# Designing a minibinder against SufBD

The target is the SufBD protein of Enterococcus asini.

Target sequence: MELSETVALLSDKNHSVAYKSLQKLQEASEQGPEVAVFVPHFYELLDSKRSYVRTRGIILLAANAKWISEKELERILPKLLEHIADPKPITARQCIQCLPQIVDEKPVTAPAIVAALKQVKLTGYQESMQKLLAQDIQQVLRQIQKN

Starting binder sequence: MKRKESEKEIEKIKKILKEILNVKDEKEKKKLIKKYEKEVKKGFELFAEHAENQEDLFLAGYFEDFLEALK

Here is the predicted structure of the unmutated complex.
């Protein structure tokens, strides 16, 4: 199957189809830069009304941080970081947990990522989710600051 | 924090998730979600509140969507 067809399936209404496509693209992103051609598309996914589609965009942007320039990542990063406070708590958690991968590949991003994590307001989430998000943020900050 | 649930309990919840996801008709899926409402709430607790890895959070997202469908 062509990469473009696999990328299109990230928005498929069938959860199993879309998830398998995500896994395929993650694996390909580990092996080489071919998936990075679609970074502009993954960036567009961040605007989806469907939380799973936003989540897949976030994951694939992070997975391709090593294949794109620092300048391109700098342009993408502000919108990606908005999803630290994504309306859906699970998407926010997935975004937070992707950030160490970005810092590992592009250390120049660390100041902006650390600032965003420290500045996020969690008061809009249910109390149980606020606790989990806060724990995730602290774990990620510890991980980033050890480097 | 580590999960307290046994591997057998976890697998039971995952089996219910799979059963719900295999239903193609949205009306029948909603009925099945309602039938398993207690297990769906437990699945969200298990995979969101006690998540141990990224895969757990993906699973949590399904249970989040199911809870939303009940509203």
């Amino acid at each position: 199957m062509e990469l473009s067809e696999t990328v299109a399936l990230l928005s498929d209404k069938n959860h199993s189809v879309a998830y398998k496509s995500l896994q395929k693209l993650q694996e390909a992103s580990e092996q080489g830069p071919e998936v990075a051609v679609f970074v502009p598309h993954f960036y567009e996914l961040l605007d989806s009304k469907r939380s799973y589609v936003r989540t897949r965009g976030i994951i694939l942007l992070a997975a391709n941080a090593k294949w794109i320039s620092e300048k391109e990542l700098e342009r993408i990063l502000p919108k990606l970081l908005e999803h630290i406070a994504d309306p859906k708590p699970i998407t926010a958690r997935q975004c937070i947990q992707c950030l160490p991968q970005i810092v590992d590949e592009k250390p120049v991003t660390a100041p902006a990522i650390v600032a965003a994590l420290k500045q996020v307001k969690l008061t809009g989430y249910q109390e149980s989710m606020q606790k989990l998000l806060a724990q995730d943020i602290q774990q990620v900050l510890r991980q980033i600051q050890k480097n | 924090m580590k999960r307290k649930e046994s591997e057998k309990e976890i697998e039971k919840i995952k089996k219910i998730l799979k059963e719900i996801l295999n239903v193609k008709d949205e009306k029948e899926k909603k009925k099945l979600i309602k039938k398993y409402e207690k297990e769906v709430k437990k699945g969200f607790e298990l995979f969101a509140e006690h998540a141990e890895n990224q895969e757990d959070l993906f699973l949590a997202g399904y249970f989040e969507d199911f809870l939303e469908a009940l509203k």

Every structure and outcome described here is a computed prediction, and none has been measured in a laboratory.

## Where the binder meets target I90 and R93

Round 1 makes the substitution A48Q in the binder's second helix, and predicted affinity decreases. In the starting design, A48 forms a backbone hydrogen bond with target R93. Such a bond needs a close approach, which a small alanine permits. With glutamine, the binder cannot be placed reliably on the target, so there are no new contacts to inspect.

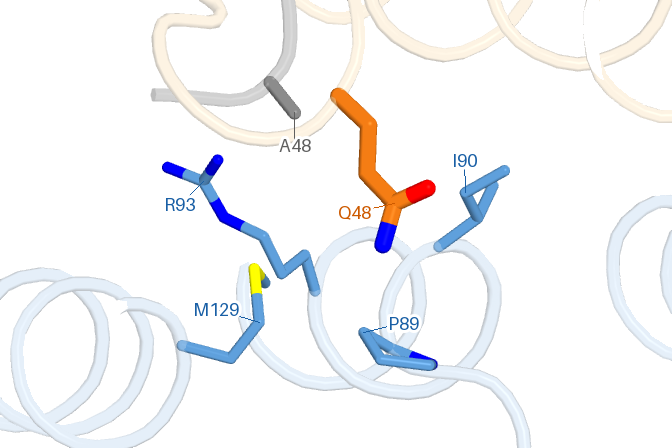
A48Q, with the old side chain in gray, the new one in orange, and target P89, I90, R93 and M129 in blue. In every panel, a dashed line is a polar contact in that particular model; the description keeps to bonds found in a majority of the models.

Round 2 tries A48M, which is also predicted to bind more weakly than the starting design. Again the model settles on no convincing arrangement. Since a polar and a nonpolar replacement both fall behind, the likely problem is size: there may be little room beside target R93.

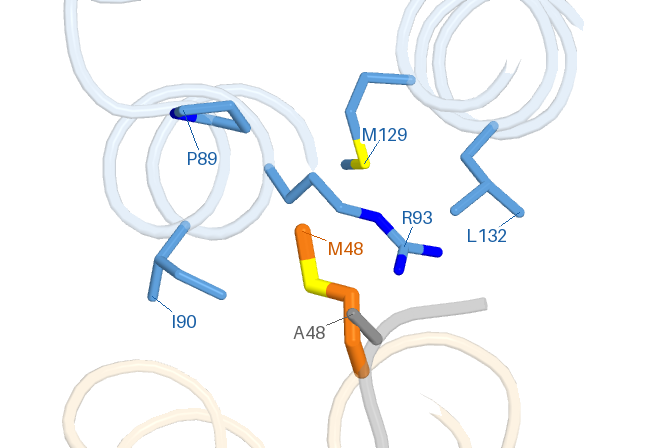
A48M beside target I90, R93, M129 and L132.

Round 3 combines F44I/L57E/Y62V and comes out behind in the prediction. Originally, binder F44 rests against target M129, while on the third helix L57 meets target I90, R93 and Q94, and Y62 meets target H15 and Y52. The variant has no dependable binding mode. Removing two aromatic rings and putting a charge in place of a packed leucine could each be costly, but their effects cannot be separated.

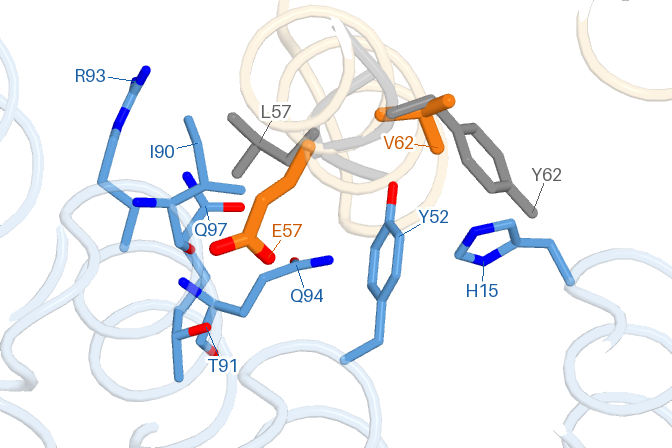
L57E and Y62V laid onto the earlier design's pose, near target H15, Y52, I90, R93 and Q94.

## The binder's first helix

Round 4 introduces E19L, and predicted affinity increases. Neither the glutamate nor the leucine keeps a steady contact with the target, although elsewhere binder F58 gains packing against target Y52. Leucine suits a helix and might improve the binder's internal packing, but the contacts do not establish a cause. The E19L design becomes the current lead.

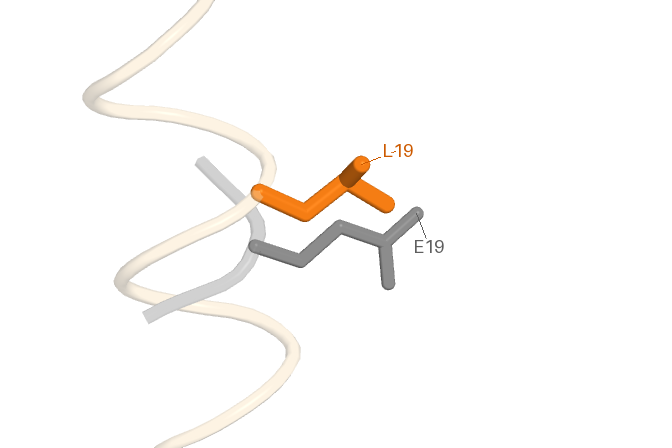
E19L on the binder, with no target residue near enough to be drawn.

Round 5 adds K18F, leaving predicted affinity about the same. The lysine has no lasting partner, whereas the phenylalanine lies against target S16 and Y19. Other binder residues gain contacts with target H15, Y19 and Q97, but backbone hydrogen bonds to target Y52 and packing against target L132 disappear. The gains and losses may cancel, and the substitution is not kept.

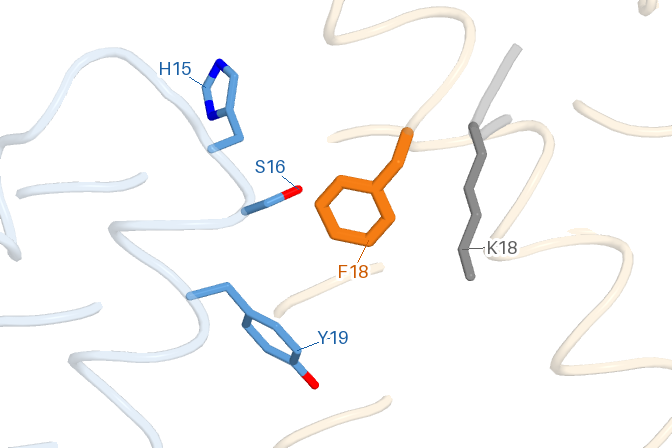
K18F beside target H15, S16 and Y19.

## Along the third helix

Round 6 makes Q54V, and the predicted loss is large. In the current lead, binder Q54 hydrogen-bonds to target Q26 and touches target I59. With valine, the placement of the binder becomes uncertain. Valine is shorter, has no side-chain group for hydrogen bonding and is less comfortable in a helix, any of which could contribute.

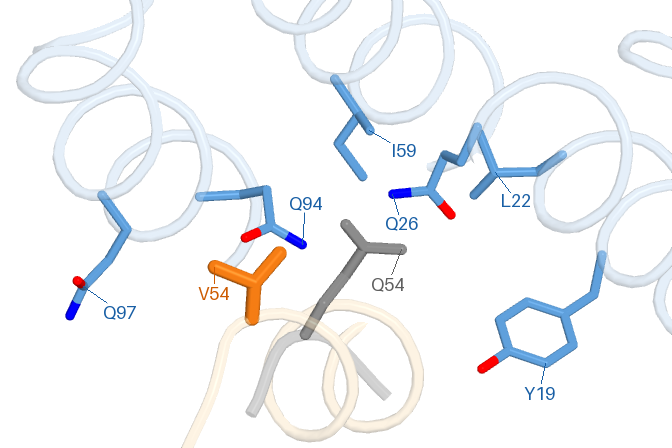
Q54V among target Y19, L22, Q26, I59 and Q94.

In round 7, Q54S/Y62N/E68W is predicted to bind more weakly than the current lead. Binder S54 hydrogen-bonds to target Q94, giving up the glutamine's contacts with target Q26 and I59. Binder N62 still engages target Y52 but loses the tyrosine's packing against target H15. Binder W68 finds no stable partner, whereas E68 forms a salt bridge with target K88. The new hydrogen bonds apparently do not make up for what is lost.

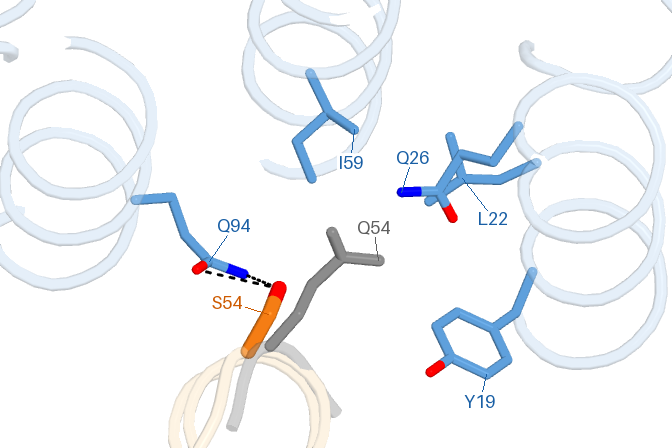
Q54S with target Y19, Q26, I59 and Q94.

Round 8 tests L57N/F58N/E64Q, and predicted affinity is far lower. In the current lead, binder L57 touches target Q94, binder E64 touches target P89, and binder F58 nestles among target Y19, L22, Y52, T55, R56 and I59. No trustworthy complex emerges for the variant. A small polar asparagine is a poor stand-in for a ring in that largely nonpolar pocket, making F58N a plausible cause, though it is not tested alone.

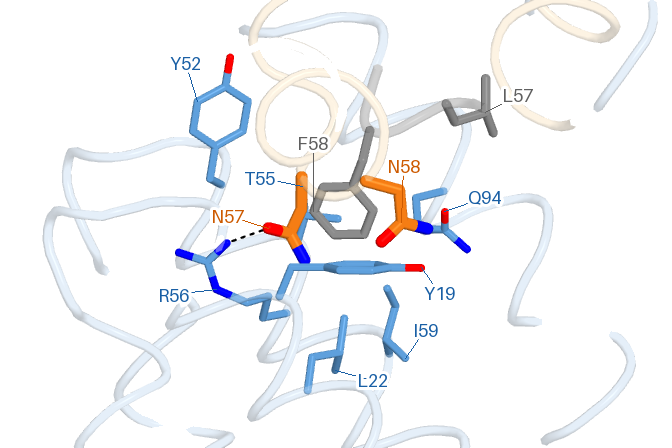
F58N and L57N among target Y19, L22, Y52, I59 and Q94.

## Around target H15, K88 and L132

Round 9 brings together K18F/H50Y/E68D, and the design is predicted to bind much more tightly. Binder F18 now leans on target H15, where the lysine makes no steady contact. Position 50 stays off the target as either histidine or tyrosine, and the shorter D68 preserves the salt bridge to target K88.

On the third helix, binder Q54 gains a hydrogen bond and packing with target Y19, and binder E55 gains a hydrogen bond to target H15, while binder Y62 loses a backbone hydrogen bond to target Y52. Because K18F alone makes little difference in round 5, the gain appears to require at least one of its companions. All three pass into the current lead.

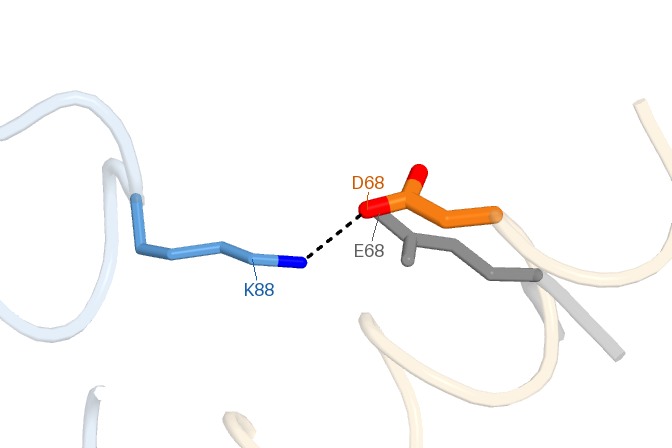
E68D beside target K88.

Round 10 makes F18D/L57I/G61Q, for a predicted loss. Binder D18 drops the ring's contact with target H15, and I57 adds target Y52 and I90 to the leucine's contact with Q94. Binder Q61 reaches target H15 and Y52, where glycine only grazes the surface. The whole binder shifts, losing its hydrogen bonds from A48 to target R93 and from Q54 to target Y19. A larger residue at 61 may force that move, but the other substitutions could share responsibility.

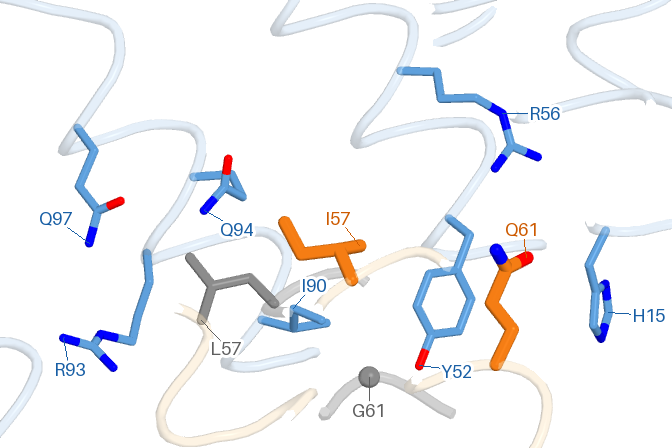
L57I and G61Q with target H15, Y52, I90 and Q94.

Round 11 tests E49Q alone, and predicted affinity is essentially unchanged. On the second helix, binder E49 packs against target L132, which the glutamine only brushes. Neither the charge nor the closeness of this contact seems to matter much. The current lead stays as it is.

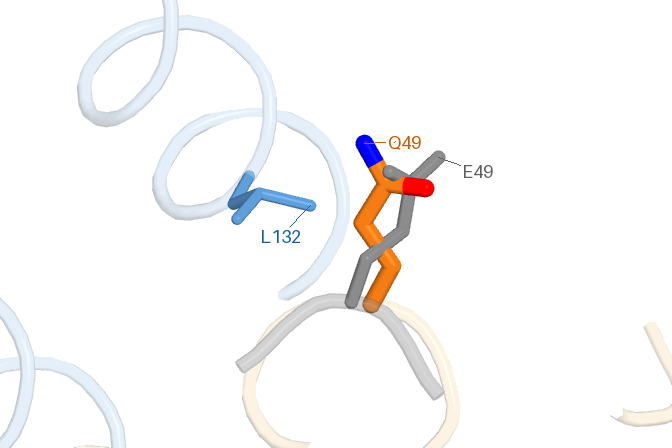
E49Q next to target L132.

Round 12 restores the original lysine with F18K, and predicted affinity decreases sharply. The packing against target H15 goes, together with binder Q54's contacts to target Y19 and binder E55's hydrogen bond to target H15. These are the contacts gained in round 9. This single reversal shows that F18 matters in the current lead, perhaps by steadying target H15 and the neighboring hydrogen bonds. Set beside round 5, it also shows that a residue's value depends on the surrounding sequence.

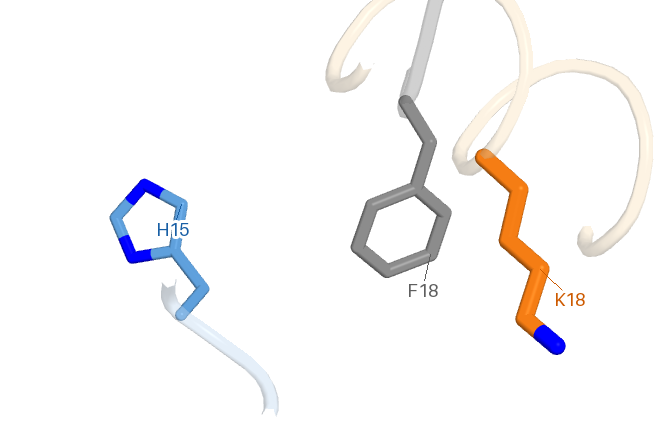
F18K next to target H15.

## The third helix and its neighbors

Round 13 introduces Q54Y/E55L/E64K and comes out far behind in the prediction. Binder Q54 and E55 supply hydrogen bonds to target H15, Y19 and Q26. In their place, Y54 contacts target Q94 and C98, and L55 contacts target L22 and Q23. Position 64 moves from target P89 to Q126 and M129, while binder F44 loses target I90 and M129. The variant makes new contacts, but they seem to be poor compensation for the polar network and the packing around target I90.

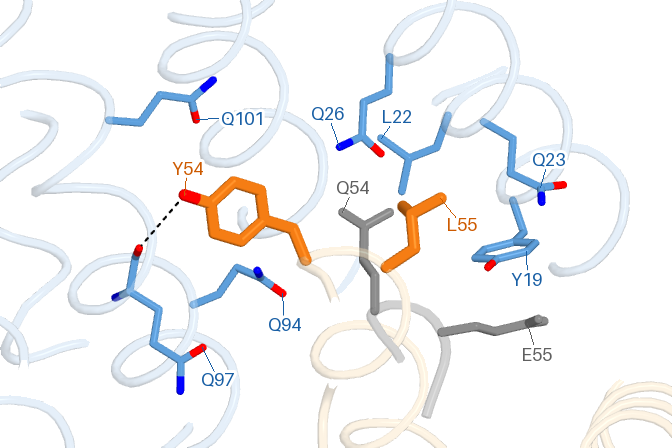
Q54Y and E55L among target Y19, L22, Q23, Q26 and Q94.

With A48I/Q54M/F58D in round 14, the design is predicted to bind far more weakly. Its position on the target is unresolved, so only the old contacts offer clues. Isoleucine adds bulk near target R93, methionine cannot reproduce the glutamine's hydrogen bonds to target Y19 and Q26, and aspartate brings a charge to the phenylalanine's pocket. Each is a plausible liability in light of earlier rounds.

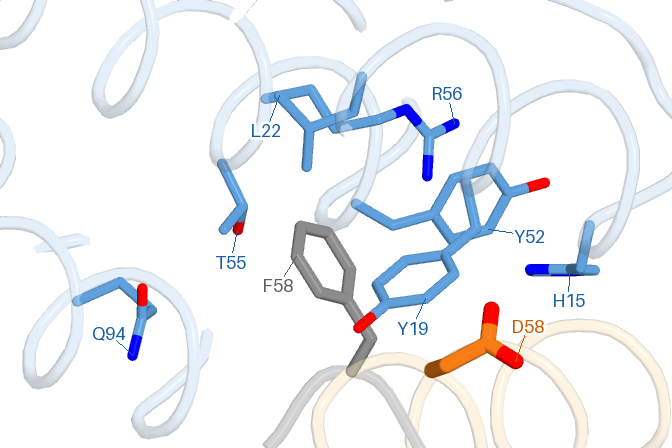
F58D among target H15, Y19, L22, Y52, T55 and R56.

Round 15 tries E52K/L59F/G61Y, giving a large predicted loss. In the current lead, binder E52 lies in a loop without a regular target partner, L59 touches target H15, and G61 just skims target Y52 and I90. The variant yields no reliable docked structure. A tyrosine may not fit where glycine lets the helix lie close. That agrees with round 10, although neither round isolates position 61.

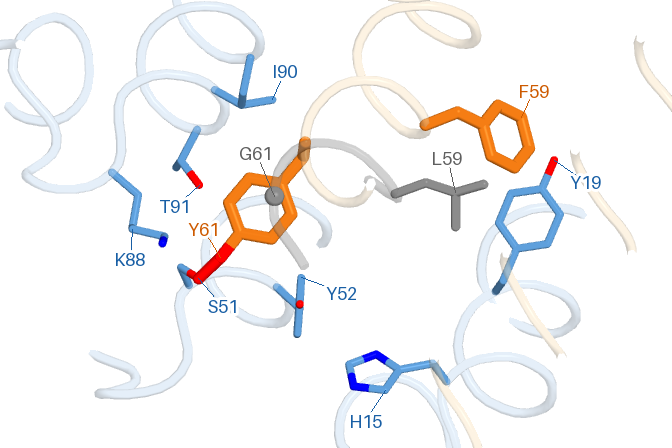
G61Y and L59F near target H15, Y19, Y52, K88 and I90.

Round 16 combines E37K/E49Q/D56E, and predicted affinity is higher. Binder positions 37, on the second helix, and 56, on the third, have no persistent target contact before or after, and Q49 again loosens the contact with target L132. Binder L57 gains packing against target I90, while binder Q54 loses its contact with target I59.

Since E49Q alone is neutral, the gain probably involves E37K or D56E. The binder becomes less negatively charged, and glutamate favors a helix more than aspartate does, but the contacts give no clear explanation. All three substitutions are kept.

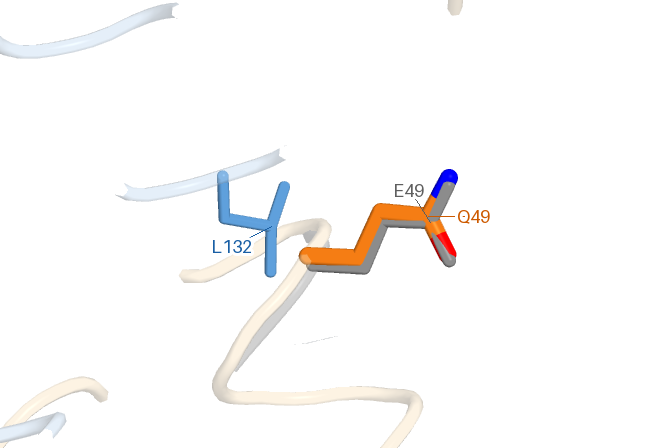
E49Q beside target L132.

## What the target asks of a binder

The best design overall is the one from round 16. It carries K18F/E19L/E37K/E49Q/H50Y/D56E/E68D, has a confidently modelled interface, and is predicted to bind much more tightly than the starting design.

Final binder sequence: MKRKESEKEIEKIKKILFLILNVKDEKEKKKLIKKYKKEVKKGFELFAQYAENQEELFLAGYFEDFLDALK

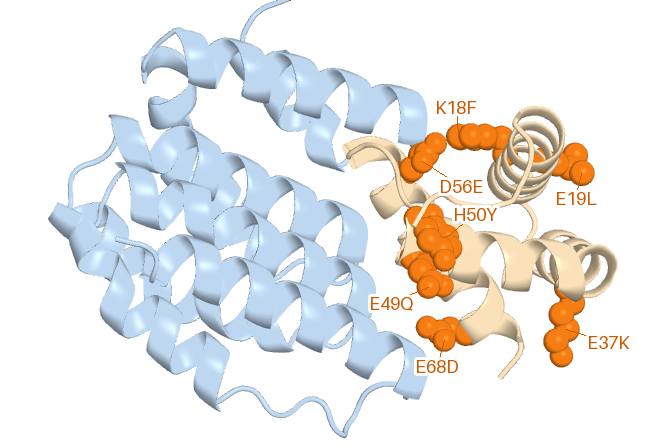
The whole final complex, with the target in pale blue, the binder in pale orange, and side chains that differ from the start as orange spheres.

The predictions favor an interface carried mainly by the binder's third helix. At its center, aromatic F58 fills the pocket formed by target Y19, L22, Y52, T55, R56 and I59. Nonpolar F44, L57 and A60 of the binder cover target I90, and binder Y62 combines ring packing against target H15 and Y52 with hydrogen bonds to target H15 and R56. Support for these positions comes from modelled contacts and, except for A60, from grouped substitutions.

Around that center, the predictions favor well-placed polar groups. Binder Q54 hydrogen-bonds to target Y19 and Q26, binder E55 does so to target H15, and the binder's acidic D65 and D68 pair with target K88. A phenylalanine at binder position 18, against target H15, is strongly favored when Y50 and D68 are present. Residues away from the interface also count, as binder L19 shows.

The predictions argue against larger side chains at binder position 48 and, less certainly, at 61. They also disfavor replacing the glutamine at 54, combinations that put polar or charged residues at 57 or 58, and trading the final design's ring at 18 for a charged side chain.